User: What is the starting design, and how does it sit on its target?

Advisor: It is an antibody Fv against an IrrE N-terminal-like domain-containing protein from a Caulobacteraceae bacterium. All structures and binding outcomes here are predicted, and none is measured.

User: Here is the target: MAEDHDITIAGQRWLLRFTRLKGRADGWTCYDERPPKMLVDDRLKNGQRLETVLHELAHAVLGSTISEETVTELARVQRRVLWQILRYREVPRGE

And the starting Fv: VH: EVQLQESGPSLVKPSQTLSLTCSVTGDSVTNGFWSWIRKFPGNKLEYMGYIGYFGLIYYHPSLKSRISITRDTSKNQYYLQLNSVTTEDTATYYCARGQLFYWGQGTSVTVSS VL: DIVLTQSPATLSVTPGDSVSLSCRASQSIFPFLHWYQQKSHESPRLLIKYADELASGIPSRFSGSGSGTDFTLSINSVETEDFGMYFCQQGFSGPFTFGGGTKLEIK

Structure prediction before any mutation:
Amino acid sequence: MAEDHDITIAGQRWLLRFTRLKGRADGWTCYDERPPKMLVDDRLKNGQRLETVLHELAHAVLGSTISEETVTELARVQRRVLWQILRYREVPRGE
Amino acid sequence: EVQLQESGPSLVKPSQTLSLTCSVTGDSVTNGFWSWIRKFPGNKLEYMGYIGYFGLIYYHPSLKSRISITRDTSKNQYYLQLNSVTTEDTATYYCARGQLFYWGQGTSVTVSS
Amino acid sequence: DIVLTQSPATLSVTPGDSVSLSCRASQSIFPFLHWYQQKSHESPRLLIKYADELASGIPSRFSGSGSGTDFTLSINSVETEDFGMYFCQQGFSGPFTFGGGTKLEIK
């Protein structure tokens, strides 16, 4: 069962979906779907899940032609700050 | 559904500026990314660039000194301007949405004296 | 830039034959490889997105597969309307690039 969230980028509705992905990609950013969507593999947990979400968000906002190296470094540093230093964690629903 | 239509001159003289318009219906040019692509004689396709959220711009490095992509949100149009054209810029020009899943019909442009 | 190499350049077949077209990338890009058909005087038509996902309205005789750097477009039982040019395109990173194309022609 997929986990879906609505988010807004520049006033446009996007779908963020956690689901089992085929192949080797941890995440996909799909611009031409309606609504556009970010898919994240649901096997990813903890800091790696956060890092992948940050990676796809950068593609969604900045476009698919930003270098993969730049997006990877941005996501890595953001994970370092948010997960490791500031200890941000997902809170289970109902809490 | 999303439709794109190119318009502009079919003949441009060398050293002049090529100016093309893409008219969009079925979506706003402020939603996502909007691209220009060209196909040369001999069927080679070249991605030229896009305009995206907040007016973010990407230009192919080989064109960066000559290309400009802009938009007019009130007309729901976006534009290609290519300066200092030569005969090597003769091509069919297409507008397309973001990931190139939606294409216009294309417009043929010849650069000739 | 990511180079896409398509082979063969031309493929001559009789309607009813089954064919496969190859696209090879200069680096790993799976699944961000898309396939297009283009007939004379028409715009490109999306056939397959994300290596193996059939685009809306495309006949099921078309299919895609691939991993890493190697991608294949398959047409089961070619019909007369299928003759034309076929391009692959990578959507992994900028600038987006296209293969040189495969011309599918009648034998």

Advisor: Numbering is sequential along each chain. Binder residues carry VH or VL, and unlabelled residues are the target's. VH CDR-H1 and CDR-H2 cover Ile9, Ala10, Gln12 and Trp14 and reach the stretch from Leu62 to Thr65. CDR-H3 meets Tyr31 and Asp32, while VL rests against Trp28. Each variant is compared with the template, the best design so far, and its mutations are kept only if it ranks better.

User: What does VL G94A do?

Advisor: VL Gly94, in CDR-L3, grazes Ser64 and Thr65. Computed binding stays about level. The alanine only brushes Ser64, so its methyl seems to fit without adding anything.

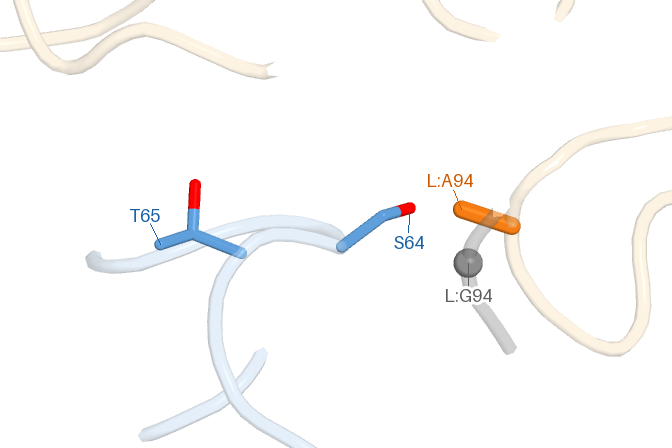
VL G94A beside Ser64 and Thr65, with the old residue gray, the new one orange and target residues blue. Here and below, any dashes link polar atoms that lie close in one sampled model; the text goes by what most predictions agree on, which may be fewer bonds.

User: And VH F33W with VL G94L?

Advisor: VH Phe33, in CDR-H1, lies against Tyr31, Leu62 and Gly63, and VL Gly94 skims Ser64 and Thr65. The variant ranks far worse. No reliable pose emerges, so there are no contacts to read. Either larger side chain could crowd the interface.

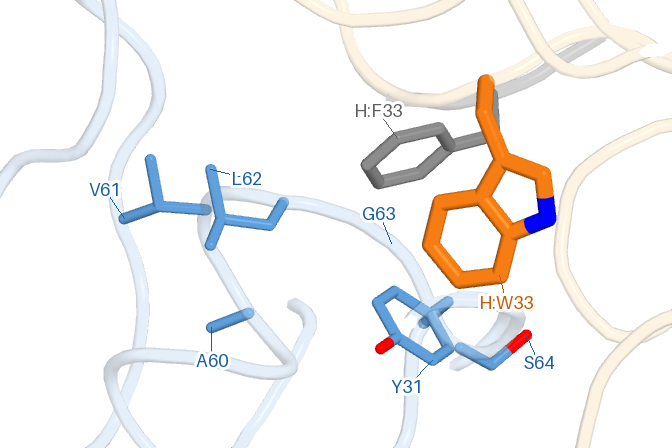
VH F33W laid onto the template's pose, near Tyr31, Leu62 and Gly63.

User: What about VL Y50V?

Advisor: VL Tyr50, in CDR-L2, rests on Trp28 and Cys30. Predicted binding is essentially unchanged. Valine keeps only the Trp28 contact and VL Pro31 leaves that residue, but VH Gln99 gains a hydrogen bond to the Thr29 backbone. The ring appears dispensable here.

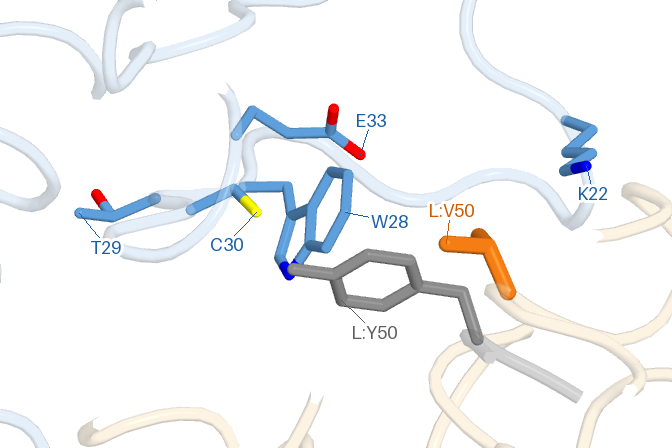
VL Y50V near Trp28, Thr29 and Cys30.

User: How do VH Y50R and VH L56V fare together?

Advisor: In CDR-H2, VH Tyr50 hydrogen-bonds to Thr65 and the Leu62 backbone, and VH Leu56 leans on Leu62. The pair is predicted to impair binding. Arginine keeps the Thr65 bond, but neither new residue holds Leu62. Lost hydrophobic cover or the added charge could be responsible.

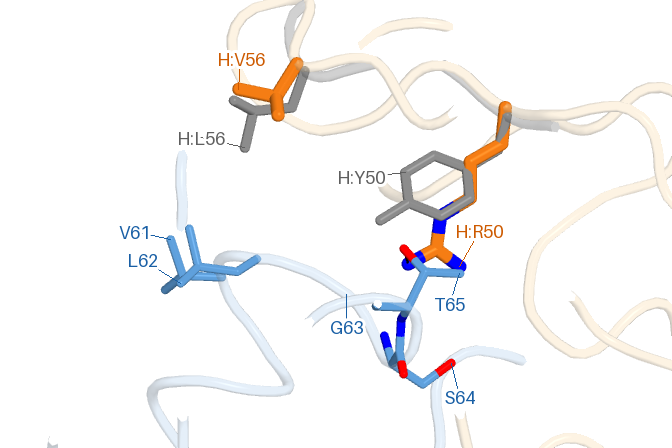
VH Y50R and VH L56V near Leu62 and Thr65.

User: What if VH Y58D is paired with VH L100M?

Advisor: VH Tyr58 sits against Thr65, and VH Leu100 binds Asp32 through its backbone. This ranks about the same. Aspartate keeps the Thr65 contact and adds a hydrogen bond, while methionine preserves the backbone bond, which needs no particular side chain.

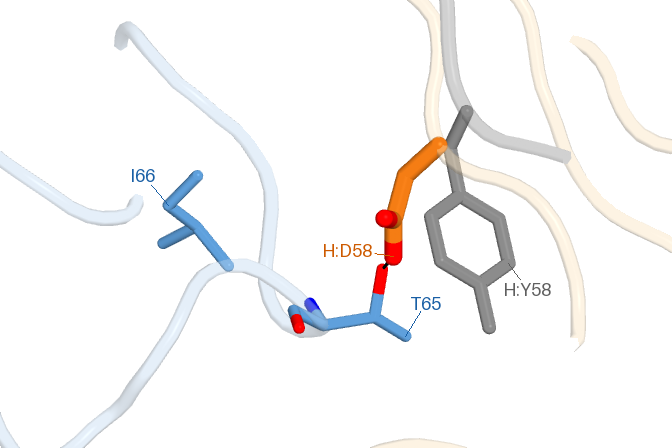
VH Y58D beside Thr65 and Ile66.

User: What happens with VH Y102E?

Advisor: VH Tyr102, at the end of CDR-H3, touches Asp32. Computed binding hardly moves. Glutamate finds no lasting partner, while VL Asp52 gains a salt bridge to Arg24. The tyrosine's contact is probably peripheral.

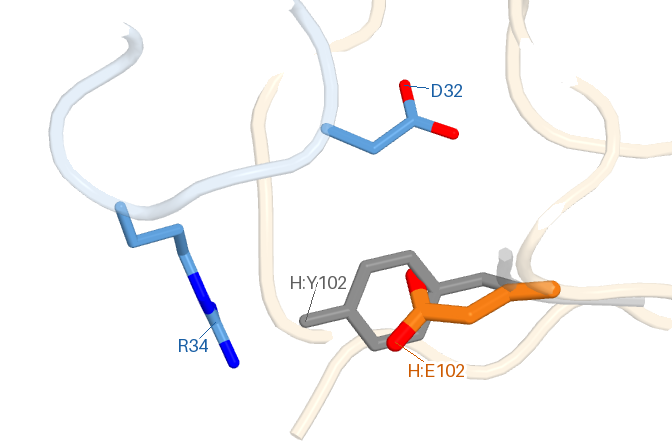
VH Y102E near Asp32 and Arg34.

User: How about VH Y50H, VH F54Y and VL F32M?

Advisor: VH Tyr50 bonds to Leu62 and Thr65, VH Phe54 covers Ala10, and VL Phe32 meets Trp28. The variant is predicted to bind better and becomes the template. Histidine touches Ser64 and keeps the Thr65 bond, so the Leu62 bond looks expendable. Tyrosine and methionine retain their predecessors' partners, and VL Tyr50 gains a hydrogen bond to Glu33. A compact polar ring may suit the Ser64 loop, though no mutation can be credited alone.

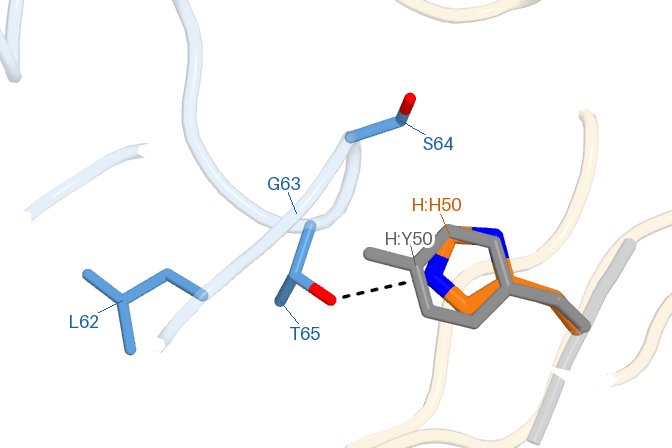
VH Y50H beside Leu62, Ser64 and Thr65.

User: And VH Y58Q with VL P31W and VL F96Y?

Advisor: In this template VH Tyr58 grazes Ser64 and Thr65, VL Pro31 rests on Trp28, and VL Phe96 brushes Ser64. Computed binding goes down sharply. Yet glutamine hydrogen-bonds to Thr65, tryptophan spreads over Lys22, Ala25 and Trp28, and tyrosine presses on Ser64. VH His50 shifts from Ser64 toward Thr65, and VL Phe30 loses Gly23. Added bulk may displace neighbours, but the contacts identify no single cause.

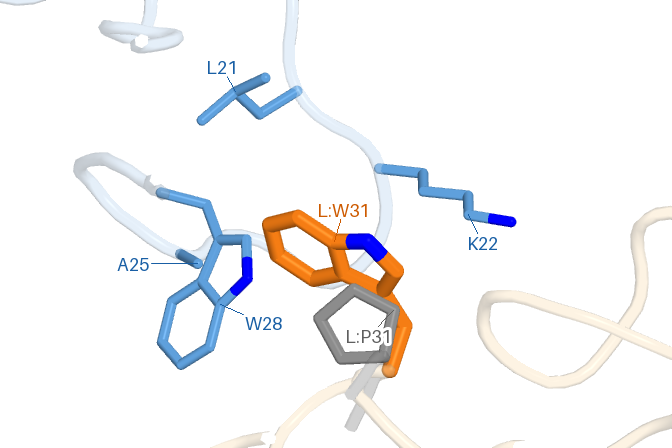
VL P31W near Lys22, Ala25 and Trp28.

User: What does VH G98D do?

Advisor: VH Gly98, in CDR-H3, makes only glancing contact with Tyr31 and Asp32. The mutation is predicted to improve binding and joins the template. Aspartate lies against both and forms a salt bridge with Arg34. The pose shifts: VH Asp27 also pairs with Arg34, and VH Thr30 and VH Asn31 hydrogen-bond to Gln12, while VH Tyr53 gives up its own bond there. This network probably outweighs the like charge of nearby Asp32.

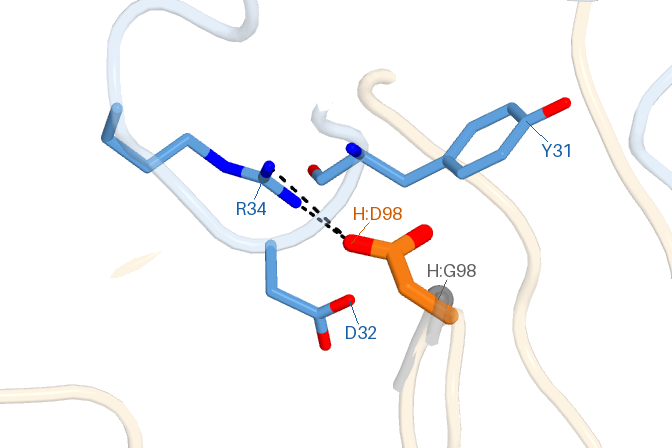
VH G98D among Tyr31, Asp32 and Arg34.

User: What about VH N31R with VH Y53F?

Advisor: VH Asn31 hydrogen-bonds to Gln12 and, through its backbone, to Arg34. VH Tyr53 covers Ile9, Ala10, Gln12 and Trp14, hydrogen-bonding to Trp14. The pair ranks far worse. The pose moves, arginine merely touches Gln12, and phenylalanine keeps only Ala10 and Trp14. VH Thr30 loses its Gln12 bond too. The missing hydrogen bonds are a plausible cause, with blame undivided between the mutations.

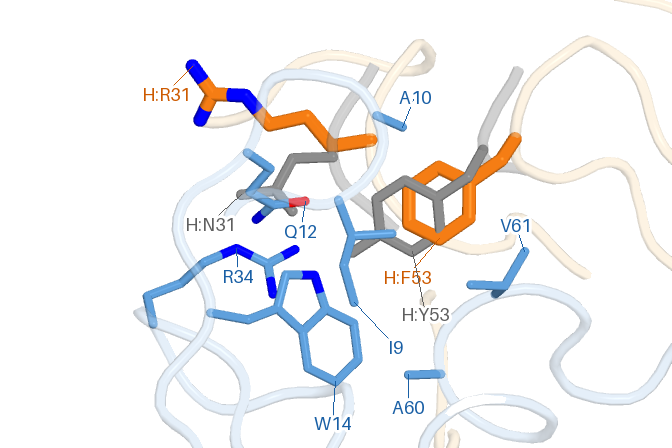
VH N31R and VH Y53F near Ala10, Gln12, Trp14 and Arg34.

User: And VH N31M alone?

Advisor: VH Asn31 links Gln12 and Arg34. Computed binding goes down steeply. Methionine touches Gln12 but makes neither hydrogen bond, VH Thr30 loses its bond, and VH Tyr53 stops resting on Gln12 and Trp14. A short polar amide seems to organize this corner.

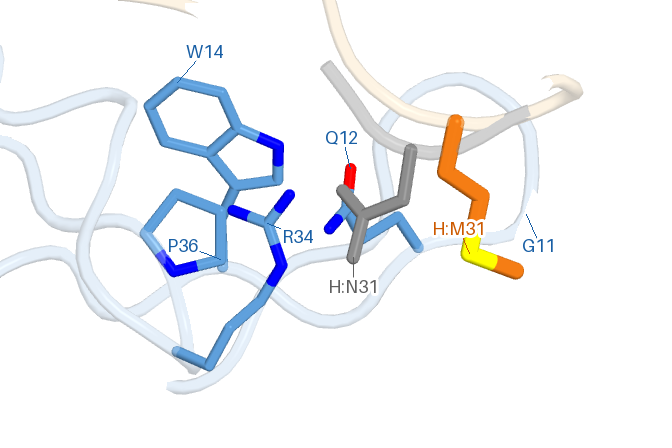
VH N31M near Gln12, Trp14 and Arg34.

User: What does VH Y53I do by itself?

Advisor: VH Tyr53 spans the patch from Ile9 to Trp14. The variant is predicted to bind far worse. Isoleucine reaches only Ala10 and Val61, and the hydrogen bonds of VH Thr30 and VH Asn31 disappear. The patch apparently needs a broad ring with a polar tip.

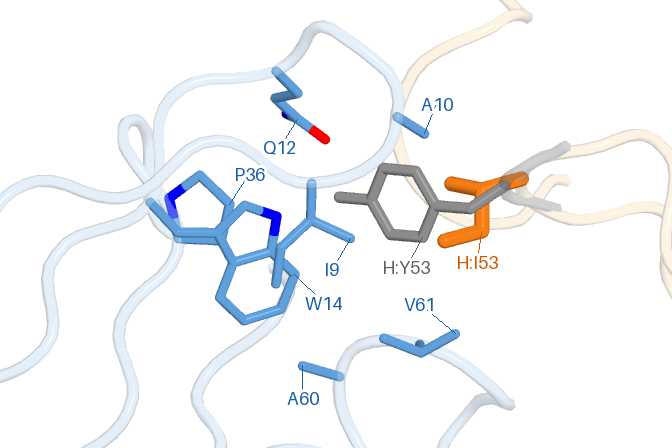
VH Y53I near Ala10, Trp14 and Val61.

User: How do VL I29V and VL F96L fare?

Advisor: VL Ile29, in CDR-L1, has no lasting target contact, while VL Phe96 now lies against Ser64 and Thr65. Computed binding goes up, and both enter the template. Valine remains out of contact and leucine only skims that loop. However, VH Gln99 gains contact with Tyr31, VH Phe101 a backbone bond to Asp32, and VL Tyr50 contact with Cys30. The smaller side chains may help indirectly by letting other loops settle.

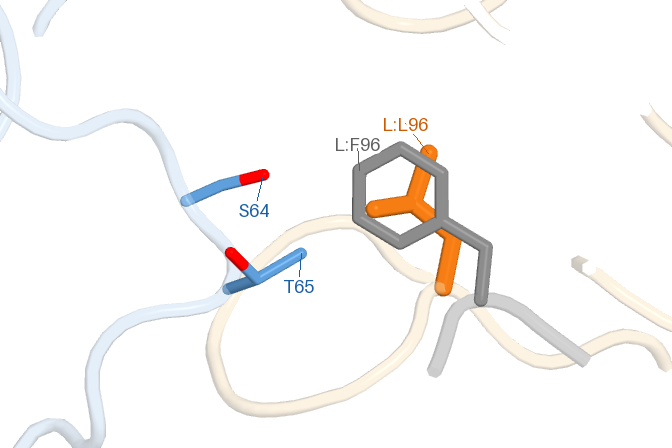
VL F96L beside Ser64 and Thr65.

User: What about VH D27N?

Advisor: VH Asp27, in CDR-H1, forms a salt bridge with Arg34. The mutation is predicted to impair binding severely. Asparagine scarcely reaches Arg34, VH Asn31 and VH Arg97 stop resting on it, and VH Thr30 loses Gln12. Since the two side chains have similar shapes, the negative charge is probably what matters.

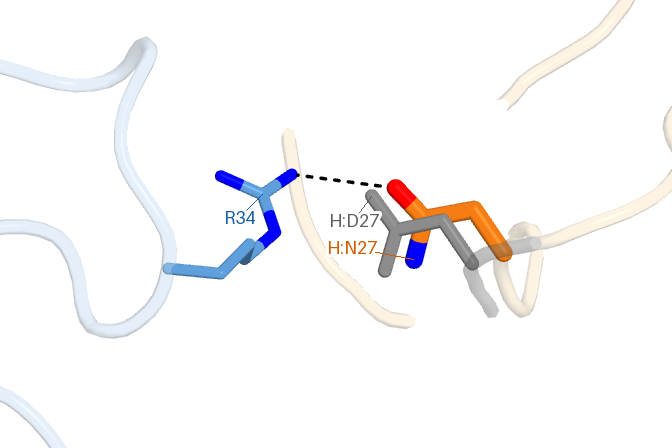
VH D27N near Arg34.

User: And VH Y53L, VH R97Y and VH Q99V together?

Advisor: VH Tyr53 covers the Trp14 patch. VH Arg97 bonds to the Asp32 backbone and lies along Arg34, while VH Gln99 touches Tyr31 and bonds to Asp32 and Ser64. This ranks far worse. In a shifted pose, leucine meets only Ala10 and Val61, tyrosine hydrogen-bonds to Arg34, and valine keeps just Tyr31. Leucine echoes the earlier isoleucine, so losing VH Tyr53 could suffice, though the other mutations may contribute.

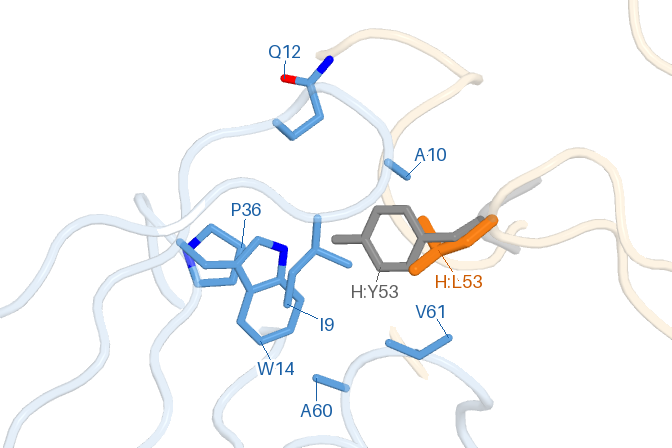
VH Y53L near Ala10, Trp14 and Val61.

User: What happens with VH Y58R?

Advisor: VH Tyr58 rests on Thr65. The variant is predicted to bind much worse. Arginine hydrogen-bonds to Thr65 and reaches Ile66, and CDR-L3 gains contacts nearby, but VH Asp98 leaves Asp32 and VH Gln99 loses Ser64. Given that short aspartate is tolerated in an earlier template, a long, flexible side chain here may pull CDR-H3 out of place.

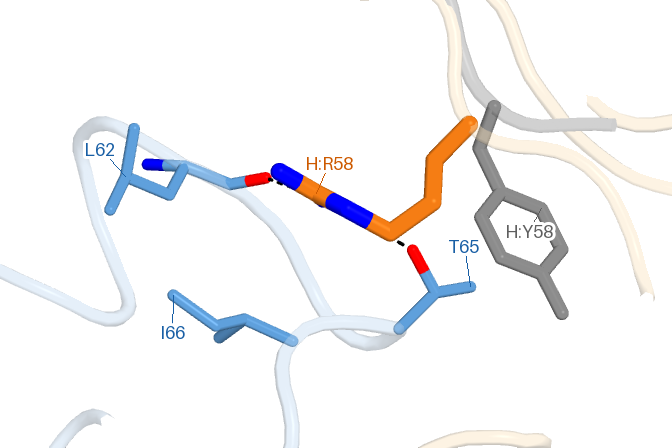
VH Y58R beside Thr65 and Ile66.

User: How about VH Q99S?

Advisor: VH Gln99 touches Tyr31, bonds to Ser64, and holds Asp32 through its backbone. The ranking is about the same. Serine keeps the backbone bond and adds its own to Asp32, which may offset losing Tyr31, Ser64 and some neighbouring contacts.

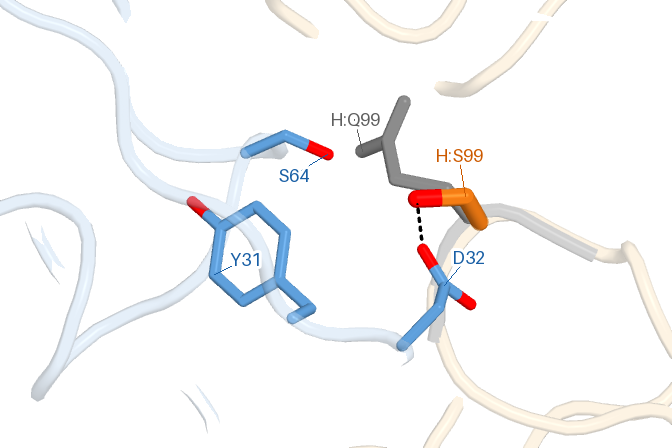
VH Q99S near Tyr31, Asp32 and Ser64.

User: And VL G91Q?

Advisor: VL Gly91, in CDR-L3, hydrogen-bonds to Ser64 through its backbone. Computed binding goes down. Glutamine touches Ser64 without that bond, and VH Asp98 loses Tyr31 and Asp32. Glycine probably allows a close approach that a long side chain obstructs.

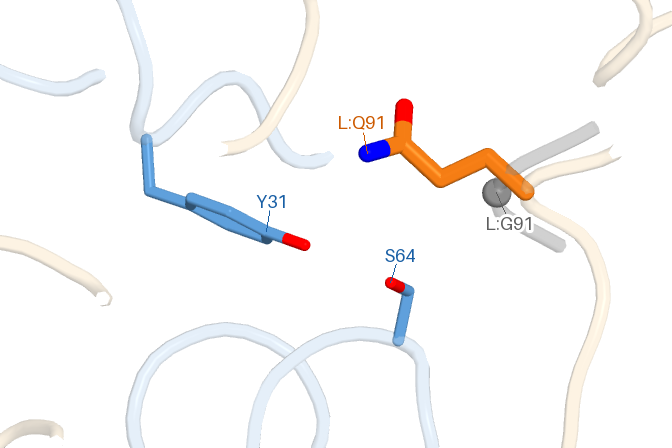
VL G91Q near Tyr31 and Ser64.

User: Which design is best overall?

Advisor: The template carrying VH Y50H, F54Y and G98D with VL I29V, F32M and F96L. It ranks far better than the start, and its interface is confidently predicted.

Its sequence is: VH: EVQLQESGPSLVKPSQTLSLTCSVTGDSVTNGFWSWIRKFPGNKLEYMGHIGYYGLIYYHPSLKSRISITRDTSKNQYYLQLNSVTTEDTATYYCARDQLFYWGQGTSVTVSS VL: DIVLTQSPATLSVTPGDSVSLSCRASQSVFPMLHWYQQKSHESPRLLIKYADELASGIPSRFSGSGSGTDFTLSINSVETEDFGMYFCQQGFSGPLTFGGGTKLEIK

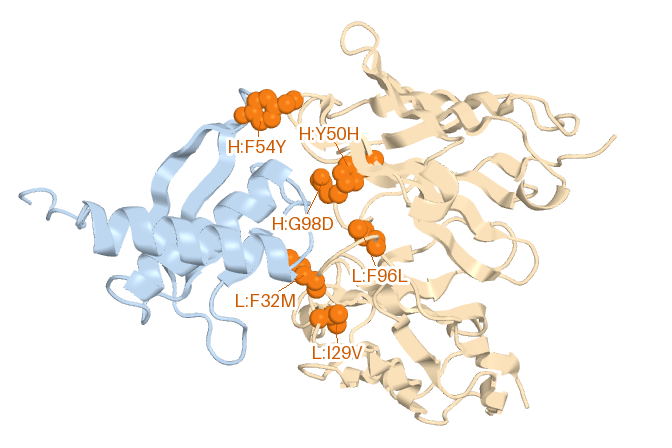
The whole final complex, with the target pale blue, the binder pale orange and side chains that differ from the start as orange spheres.

User: What does this target want from a binder?

Advisor: The predictions favor acidic residues at VH 27 and VH 98 to hold Arg34, a short polar asparagine at VH 31 for Gln12, and tyrosine at VH 53 across Ile9, Ala10 and Trp14. These contacts seem interdependent, since changing one often loosens others. CDR-H3 backbone bonds hold Asp32, with glutamine or serine acceptable at VH 99.

Along Ser64 and Thr65, the predictions favor modest side chains: glycine at VL 91, and histidine at VH 50 and leucine at VL 96, although those two gain only alongside other mutations. VL 50 and VH 102 tolerate change in the starting design.

They argue against neutralizing VH Asp27, lengthening VH Asn31, making VH Tyr53 aliphatic or placing arginine at VH 58, and suggest caution with extra bulk at VH 33 or in CDR-L3. Added local contacts do not reliably help when the network around Gln12, Asp32 and Arg34 loosens.